Designing a minibinder against the UPF0102 protein SAMN04489752_1700

The site on the UPF0102 protein SAMN04489752_1700 poses a mixed chemical problem. A strand offers backbone groups for hydrogen bonding, with hydrophobic and charged side chains around it, so a binder must cover greasy surface while satisfying the polar groups it takes out of water.

Target sequence: MGRIRTPGRTRTAGRTRTGNNTRTAKGLRKQALGNRGEDLAAEFLEDAGLVVLERNFRCARGELDIIARDGDTAVFVEVKTRRTAMLGSPLEAVTRTKLVRIRTLAGIWLSGQDEYFPSTRIDALGILMEPRVQYFHCPNIQVDS

Starting minibinder, 71 residues: MIRVEREGDRITVYFEYDGHIYEFKLRIRSDGSIVINFINTNLVLELALENPEVPREVIEELVEIAERYFR

Predicted structure:
């Protein structure tokens, strides 16, 4: 039972700089909200009994938010965070294009693992921050073609 | 139309919106956060295989209901 060490060398993408508007308070708050949301998602998943294996997996083809396991199942979690419901639903449907991309990235991640996972699934996790933290968890989202 | 049922420390909300009935189970965690699960186990062919999409208006009402019931 071998494990690849989690990479600890990911640079923070927290440098806040734009070319035409330098930095905006709105842009900084949106990035901070996303970072906070992903932290909350990891805590929620672990409290729900999953084991978080990796966060912010990146490769040439894109990025996965959270990768976890539920027993023998590898779980790929798409996280969406909203400050309030007035700013948009935390449970927007994940598009077919996005699901195909997630499956592609999942395959890349799986091929890099020493451990075999007999099954996989994709979850959506919506988070609202106000008036208090609320989790909208939708396990096993799928798209038929 | 909204119907709320209490089951101990959990509530179930049935919400009719735009001709659809949504079923949610809500519970409060020890840190005060709320977990909302969709109970959509109808064996209508596509529901077992489809993304959920919940309108913003339903979400806003759920938040209000949760605040009322989990003081």
């Amino acid at each position: 039972m071998g494990r690849i060490r989690t990479p600890g060398r990911t640079r923070t993408a927290g440098r806040t700089r734009t070319g035409n508007n330098t930095r905006t308070a709105k842009g900084l708050r949106k990035q901070a909200l996303g970072n906070r949301g992903e932290d909350l998602a990891a805590e929620f998943l672990e409290d729900a009994g999953l084991v978080v294996l990796e966060r912010n997996f990146r490769c040439a083809r894109g990025e996965l938010d959270i990768i976890a396991r539920d027993g023998d199942t590898a779980v790929f979690v798409e996280v969406k965070t909203r400050r309030t419901a007035m700013l948009g639903s935390p449970l927007e449907a994940v598009t077919r294009t996005k699901l195909v991309r997630i499956r592609t990235l999942a395959g890349i991640w799986l091929s890099g693992q020493d451990e075999y996972f007999p099954s996989t699934r994709i979850d959506a996790l919506g988070i609202l921050m106000e008036p208090r933290v609320q989790y909208f968890h939708c396990p096993n989202i799928q798209v038929d073609s | 139309m909204i119907r709320v049922e209490r089951e101990g420390d959990r509530i179930t909300v049935y919400f009719e919106y735009d001709g659809h009935i949504y079923e949610f189970k809500l519970r409060i965690r020890s840190d005060g956060s709320i977990v909302i699960n969709f109970i959509n186990t109808n064996l209508v062919l596509e529901l077992a295989l489809e993304n959920p999409e919940v309108p913003r208006e339903v979400i806003e009402e759920l938040v209000e209901i949760a605040e009322r019931y989990f003081r």

The binder initially pairs its fourth strand with target Val133 and Tyr135, and lays its second helix against target Pro90, Pro131 and Phe136. All structures, and all judgments of whether binding rises, falls or holds, are computed rather than measured. Each variant is made from and compared with the baseline, the best design so far.

1. Leu45Arg and Glu46Arg change neighbours in the binder's first helix, neither in steady contact with the target. For this variant, binding probably improves, and both edits enter the baseline. Neither arginine finds a lasting partner, although binder Phe38 gains backbone pairing with target His137. The contacts do not show which edit helps.

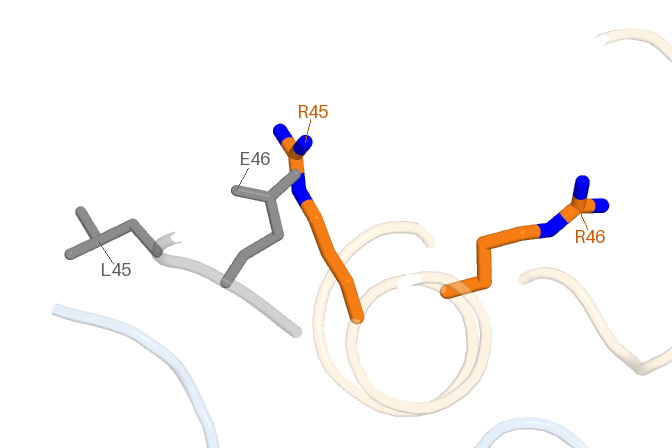
Leu45Arg and Glu46Arg, with the old binder overlaid on the new pose, old side chains gray and new ones orange; target residues, otherwise blue, are too distant to appear. The close-ups each come from a single predicted structure, whose polar contacts are dashed; the discussion ignores those that don't recur across predictions.

2. Val63Ile enlarges a second-helix residue resting against target Pro131 and Gln134. Predicted binding is stronger than the baseline's, and the edit is kept. Ile63 reaches target Leu128 and Phe136, and this more hydrophobic packing seems to outweigh the contacts that binder Val54 loses with target Ser89 and Leu91.

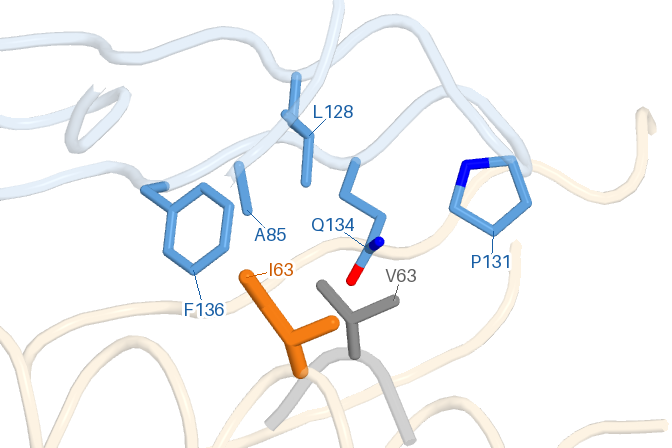
Val63Ile among target Ala85, Leu128, Pro131, Gln134 and Phe136.

3. Phe70Trp alters a residue near the binder's C terminus whose backbone hydrogen-bonds to target Arg132. The edit severely compromises predicted affinity and is dropped. No reliable bound arrangement emerges. The larger ring may not fit, though the backbone contact alone cannot explain this.

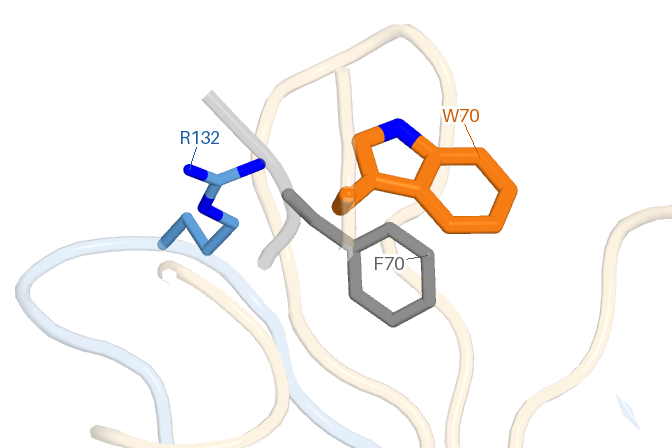
Phe70Trp overlaid on the earlier pose, beside target Arg132.

4. Arg29His comes with Glu67Leu. Binder Arg29 forms salt bridges with target Glu43 and Asp47 and a hydrogen bond to Tyr135, while Glu67 only grazes target Pro131. Binding probably deteriorates sharply, so the baseline stands. The binder cannot be placed with confidence. Histidine, shorter and mostly neutral, would replace arginine poorly, but Glu67Leu may also contribute.

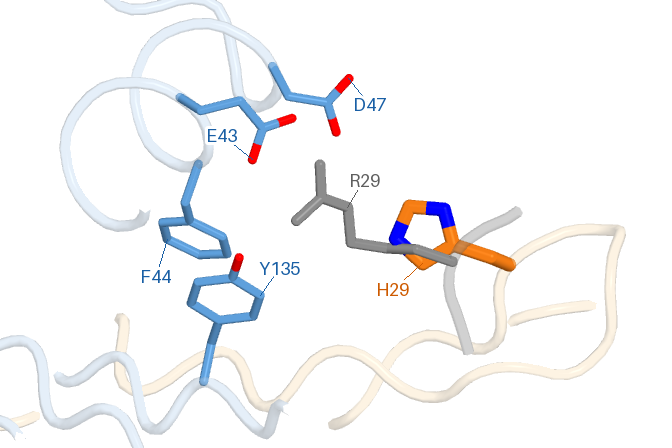
Arg29His overlaid on the earlier pose, with target Glu43, Phe44, Asp47 and Tyr135.

5. Arg45Asn removes an arginine that, in the present baseline, forms a salt bridge with target Asp144. Modelled binding is far weaker, and arginine stays. Asn45 holds no steady contact, the binder shifts, and its Phe38 and Ile63 both leave target Phe136. A short, neutral amide presumably cannot tether the helix as a long cation does.

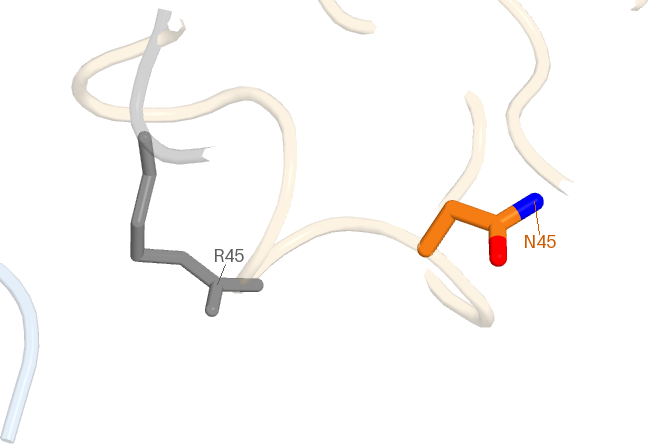
Arg45Asn, with the old binder overlaid on the new pose and no target residue near enough to draw.

6. Ile36Leu is paired with Leu47Ala. Binder Ile36 makes backbone hydrogen bonds with target Tyr135 and His137 and lies against Phe136; Leu47 just brushes target Leu91. The edits greatly reduce predicted affinity and are discarded. No convincing complex emerges. Altered branching in the strand or lost bulk in the helix could be responsible.

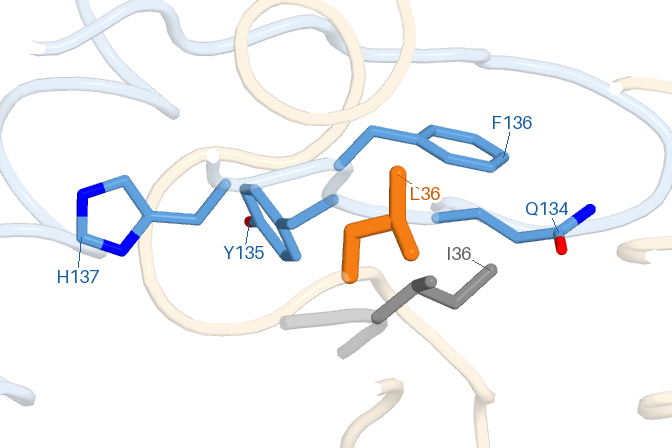
Ile36Leu overlaid on the earlier pose, along target Gln134, Tyr135, Phe136 and His137.

7. Thr41Val replaces a hydroxyl with a methyl in a first-helix residue touching target Cys138. Binding probably deteriorates, and threonine is retained. Val41 has no persistent target contact. Since the residues are similar in size, the hydroxyl's polarity is likely what matters.

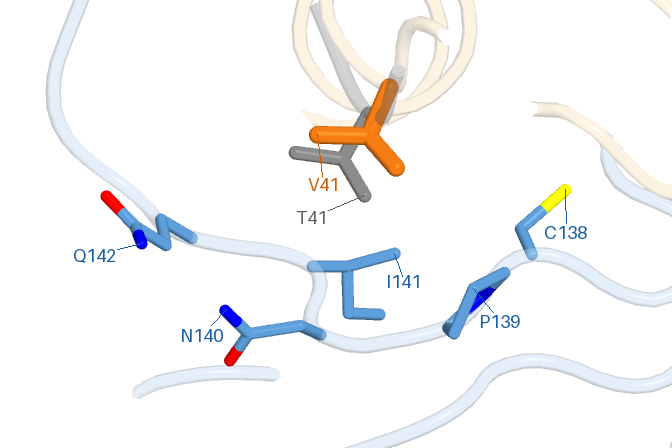
Thr41Val near target Cys138, Pro139, Asn140, Ile141 and Gln142.

8. Ile63Asn puts an amide where the binder meets target Leu128 and Phe136. Computed binding is much weaker than the baseline's, and the edit is dropped. Asn63 hydrogen-bonds to target Gln134 instead, apparently poor compensation for the hydrophobic packing it gives up.

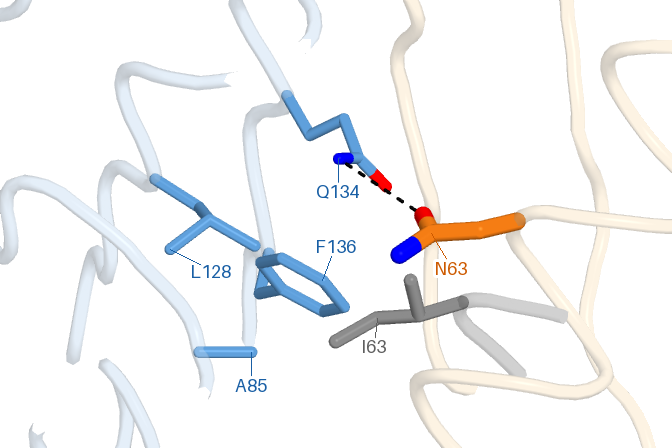
Ile63Asn with target Ala85, Leu128, Gln134 and Phe136.

9. Phe70Asp introduces an acid where the binder's backbone bonds to target Arg132. The edit badly compromises predicted affinity and is not kept. Asp70 forms a salt bridge with that arginine, but binder Val44 parts from target Cys138, and Ile63 from target Leu128. The phenyl ring may support the binder's shape in a way a charge pair cannot.

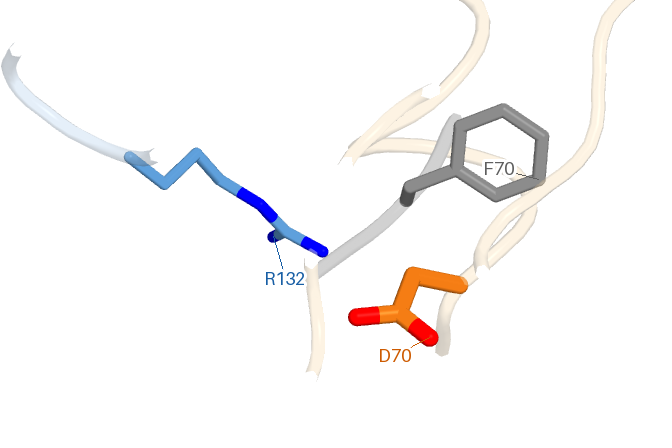
Phe70Asp beside target Arg132.

10. Ile36Val trims the strand residue that pairs with target Tyr135 and His137 and leans on Phe136. Binding probably deteriorates greatly, so isoleucine stays. Val36 keeps those contacts, yet binder Phe38 loses its hold on target His137 and Cys138, and Ile63 leaves target Phe136. Isoleucine's extra carbon seems to help seat the surrounding interface.

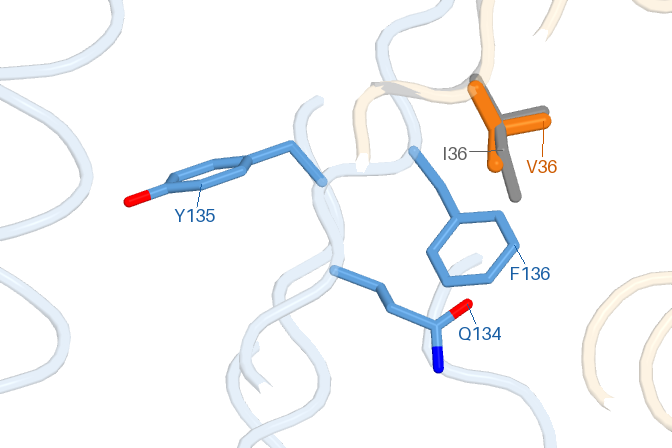
Ile36Val against target Gln134, Tyr135 and Phe136.

11. Ile63Met lengthens the side chain lying on target Leu128 and Phe136. Expected binding is weaker than that of the baseline, which stands. Met63 touches target Ala85, Leu128 and Gln134 but misses Phe136. Hydrophobicity alone appears insufficient, as isoleucine's branched shape may meet that ring better.

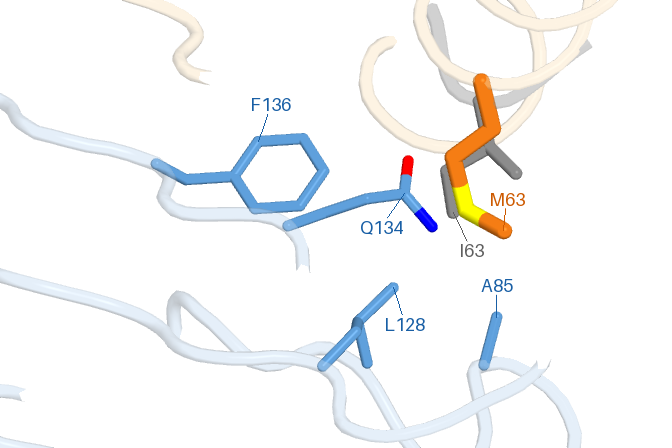
Ile63Met among target Ala85, Leu128, Gln134 and Phe136.

12. Asp9Lys, Phe15Val and Ile34Val arrive together. Only Ile34 steadily contacts the target, pairing with Val133 and Tyr135 and resting on Arg132 and Gln134. The edits sharply lower predicted affinity, and none is kept. Val34 preserves these contacts, but the binder shifts and its Phe38 and Ile63 lose target Phe136. Shrinking Phe15 might disturb the fold, though the edits are not separated here.

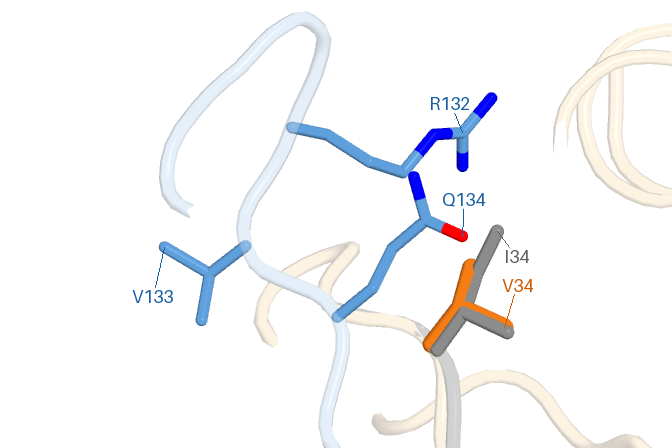
Ile34Val with target Arg132, Val133 and Gln134.

13. Phe70Glu places a longer acid at the residue whose backbone bonds to target Arg132. Binding probably deteriorates, and phenylalanine remains. Like aspartate, Glu70 bridges to Arg132 while binder Val44 and Ile63 lose target Cys138 and Leu128, respectively. Its extra reach may soften the penalty without replacing the ring.

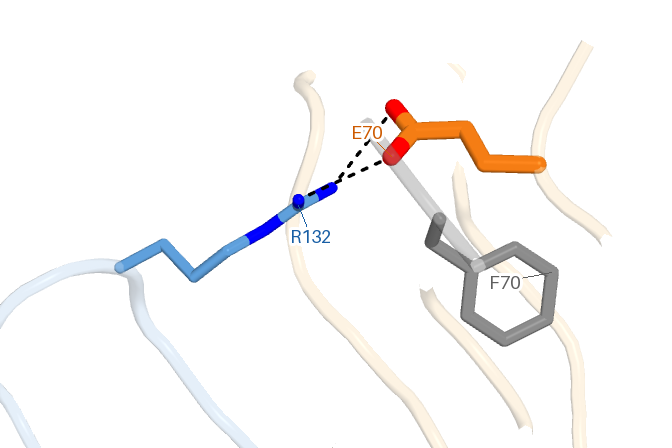
Phe70Glu beside target Arg132.

14. Asn37Gln, Arg45Leu and Pro55Val are combined. Binder Asn37 skims target His137, Arg45 bridges to target Asp144, and Pro55 has no steady partner. Predicted binding is stronger than the baseline's, and all three edits carry forward. Leu45 settles against target Val94 and Ile141, Gln37 grazes His137 and Pro139, and Val55 brushes Leu91. Binder Asn42 also gains a hydrogen bond to the backbone of target Gln142. The added contacts may explain the gain, but no single edit can claim it.

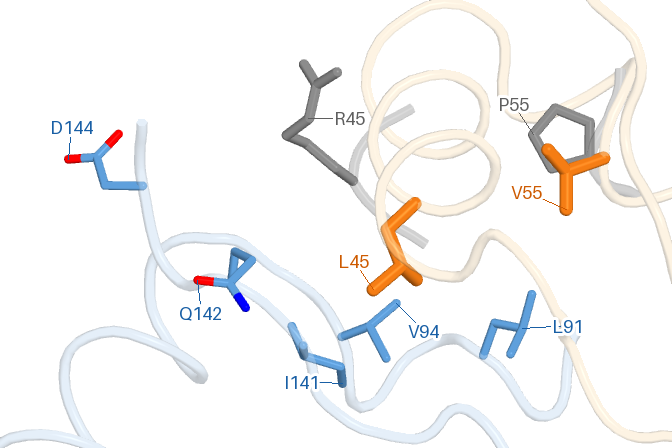
Arg45Leu and Pro55Val with target Leu91, Val94, Ile141, Gln142 and Asp144.

15. Ile34Val now comes alone, shortening the residue that rests on target Arg132 and Gln134 and pairs with Val133 and Tyr135. The edit essentially spares predicted affinity, and the baseline stays. Val34 loses Gln134 but keeps the backbone pairing, which seems to matter more. This suggests that variant 12 suffers mainly from its other edits.

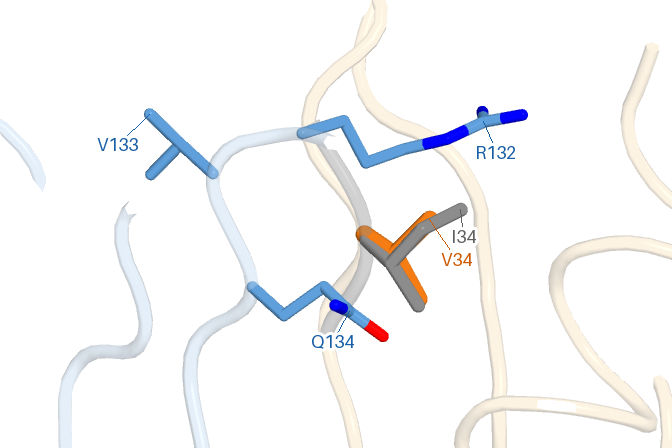
Ile34Val alongside target Arg132, Val133 and Gln134.

16. Leu45Arg restores arginine where leucine contacts target Val94 and Ile141. Binding probably improves, and the edit joins the baseline. Arg45 regains the salt bridge to target Asp144 and lies against Leu91, which binder Thr41 and Val44 now also touch. Arginine seems to offer both charge and a packing surface, so variant 14 likely gains despite losing it.

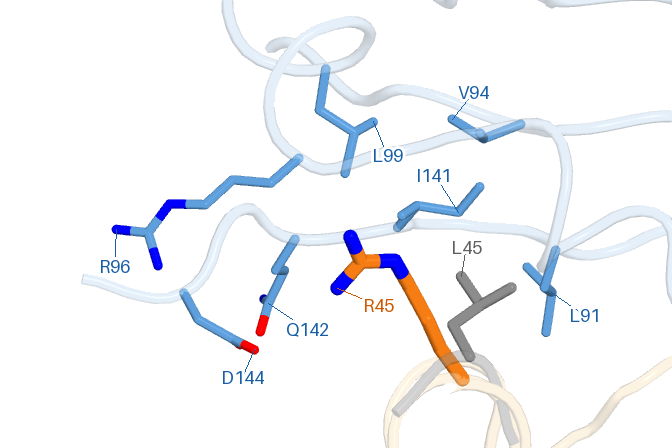
Leu45Arg amid target Leu91, Val94, Ile141 and Asp144.

17. Val44Thr brings a hydroxyl to a first-helix residue touching target Leu91. Modelled binding is on par with the baseline's, and valine stays. Thr44 keeps that contact, presumably because its branched shape resembles valine's.

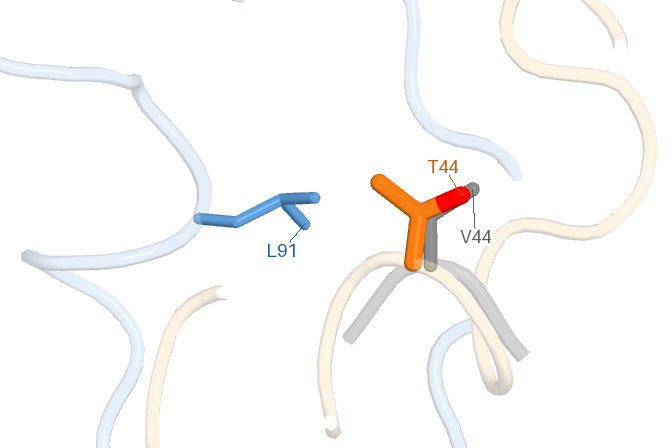
Val44Thr against target Leu91.

18. Arg29Tyr, Ile36Leu and Ile63Ser are made together. On the target, Glu43, Asp47 and Tyr135 engage binder Arg29, Tyr135 through His137 engage Ile36, and Gln134 and Phe136 engage Ile63. The edits severely compromise predicted affinity and are discarded. No trustworthy pose remains. Lost salt bridges and disturbed packing are both plausible causes, but their shares are unknown.

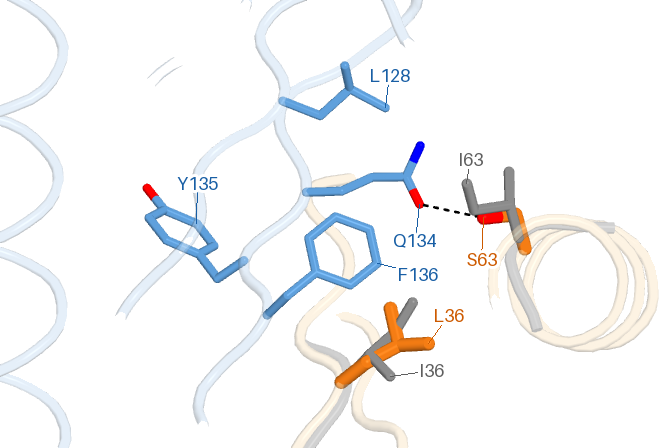
Ile36Leu and Ile63Ser with target Leu128, Gln134, Tyr135 and Phe136.

19. Ile28Glu adds a charge to a third-strand residue in glancing contact with target Arg132. Binding probably persists about unchanged, and the edit is not adopted. Glu28 forms a salt bridge with Arg132, whose benefit may be offset by the cost of stripping water from the charges.

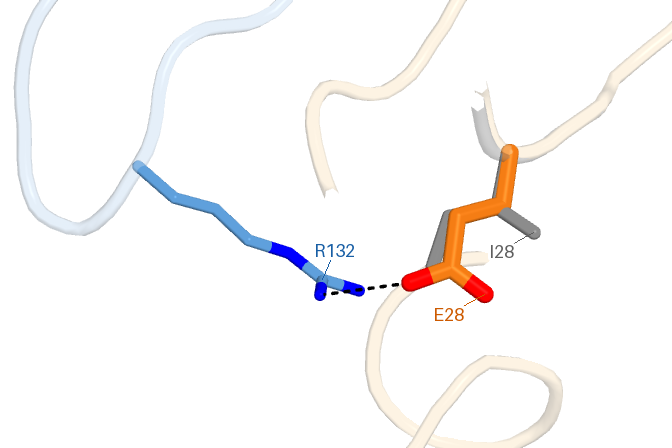
Ile28Glu beside target Arg132.

The best design is variant 16, which carries Asn37Gln, Leu45Arg, Glu46Arg, Pro55Val and Val63Ile. Its interface is modelled with confidence, and it is predicted to bind far better than the starting design.

Final sequence: MIRVEREGDRITVYFEYDGHIYEFKLRIRSDGSIVIQFINTNLVRRLALENPEVVREVIEELIEIAERYFR

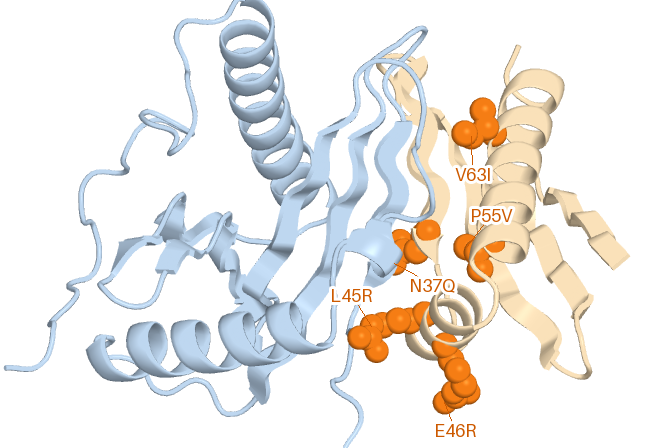
The whole final complex, with the target pale blue, the binder pale orange and side chains that differ from the start as orange spheres.

The predictions favor a binder that pairs the backbone of positions 34, 36 and 38 with target Val133, Tyr135 and His137, then surrounds target Phe136 with Ile36, Phe38 and Ile63. Fit here is exacting: isoleucine is preferred to valine at 36, and to valine, methionine or asparagine at 63. On the flanks, the favored design uses long cations, Arg29 toward target Glu43 and Asp47 and Arg45 toward target Asp144, although only Arg45 is tested alone. Small polar residues, Thr41 and Asn42, hydrogen-bond to the target backbone around Pro139 to Gln142, and position 70 does best with phenylalanine.

There is some latitude at binder positions 28, 34 and 44. The predictions argue against loosening the packing on target Phe136, removing the Thr41 hydroxyl, enlarging Phe70, or trading Ile63 or Phe70 for a new hydrogen bond or salt bridge.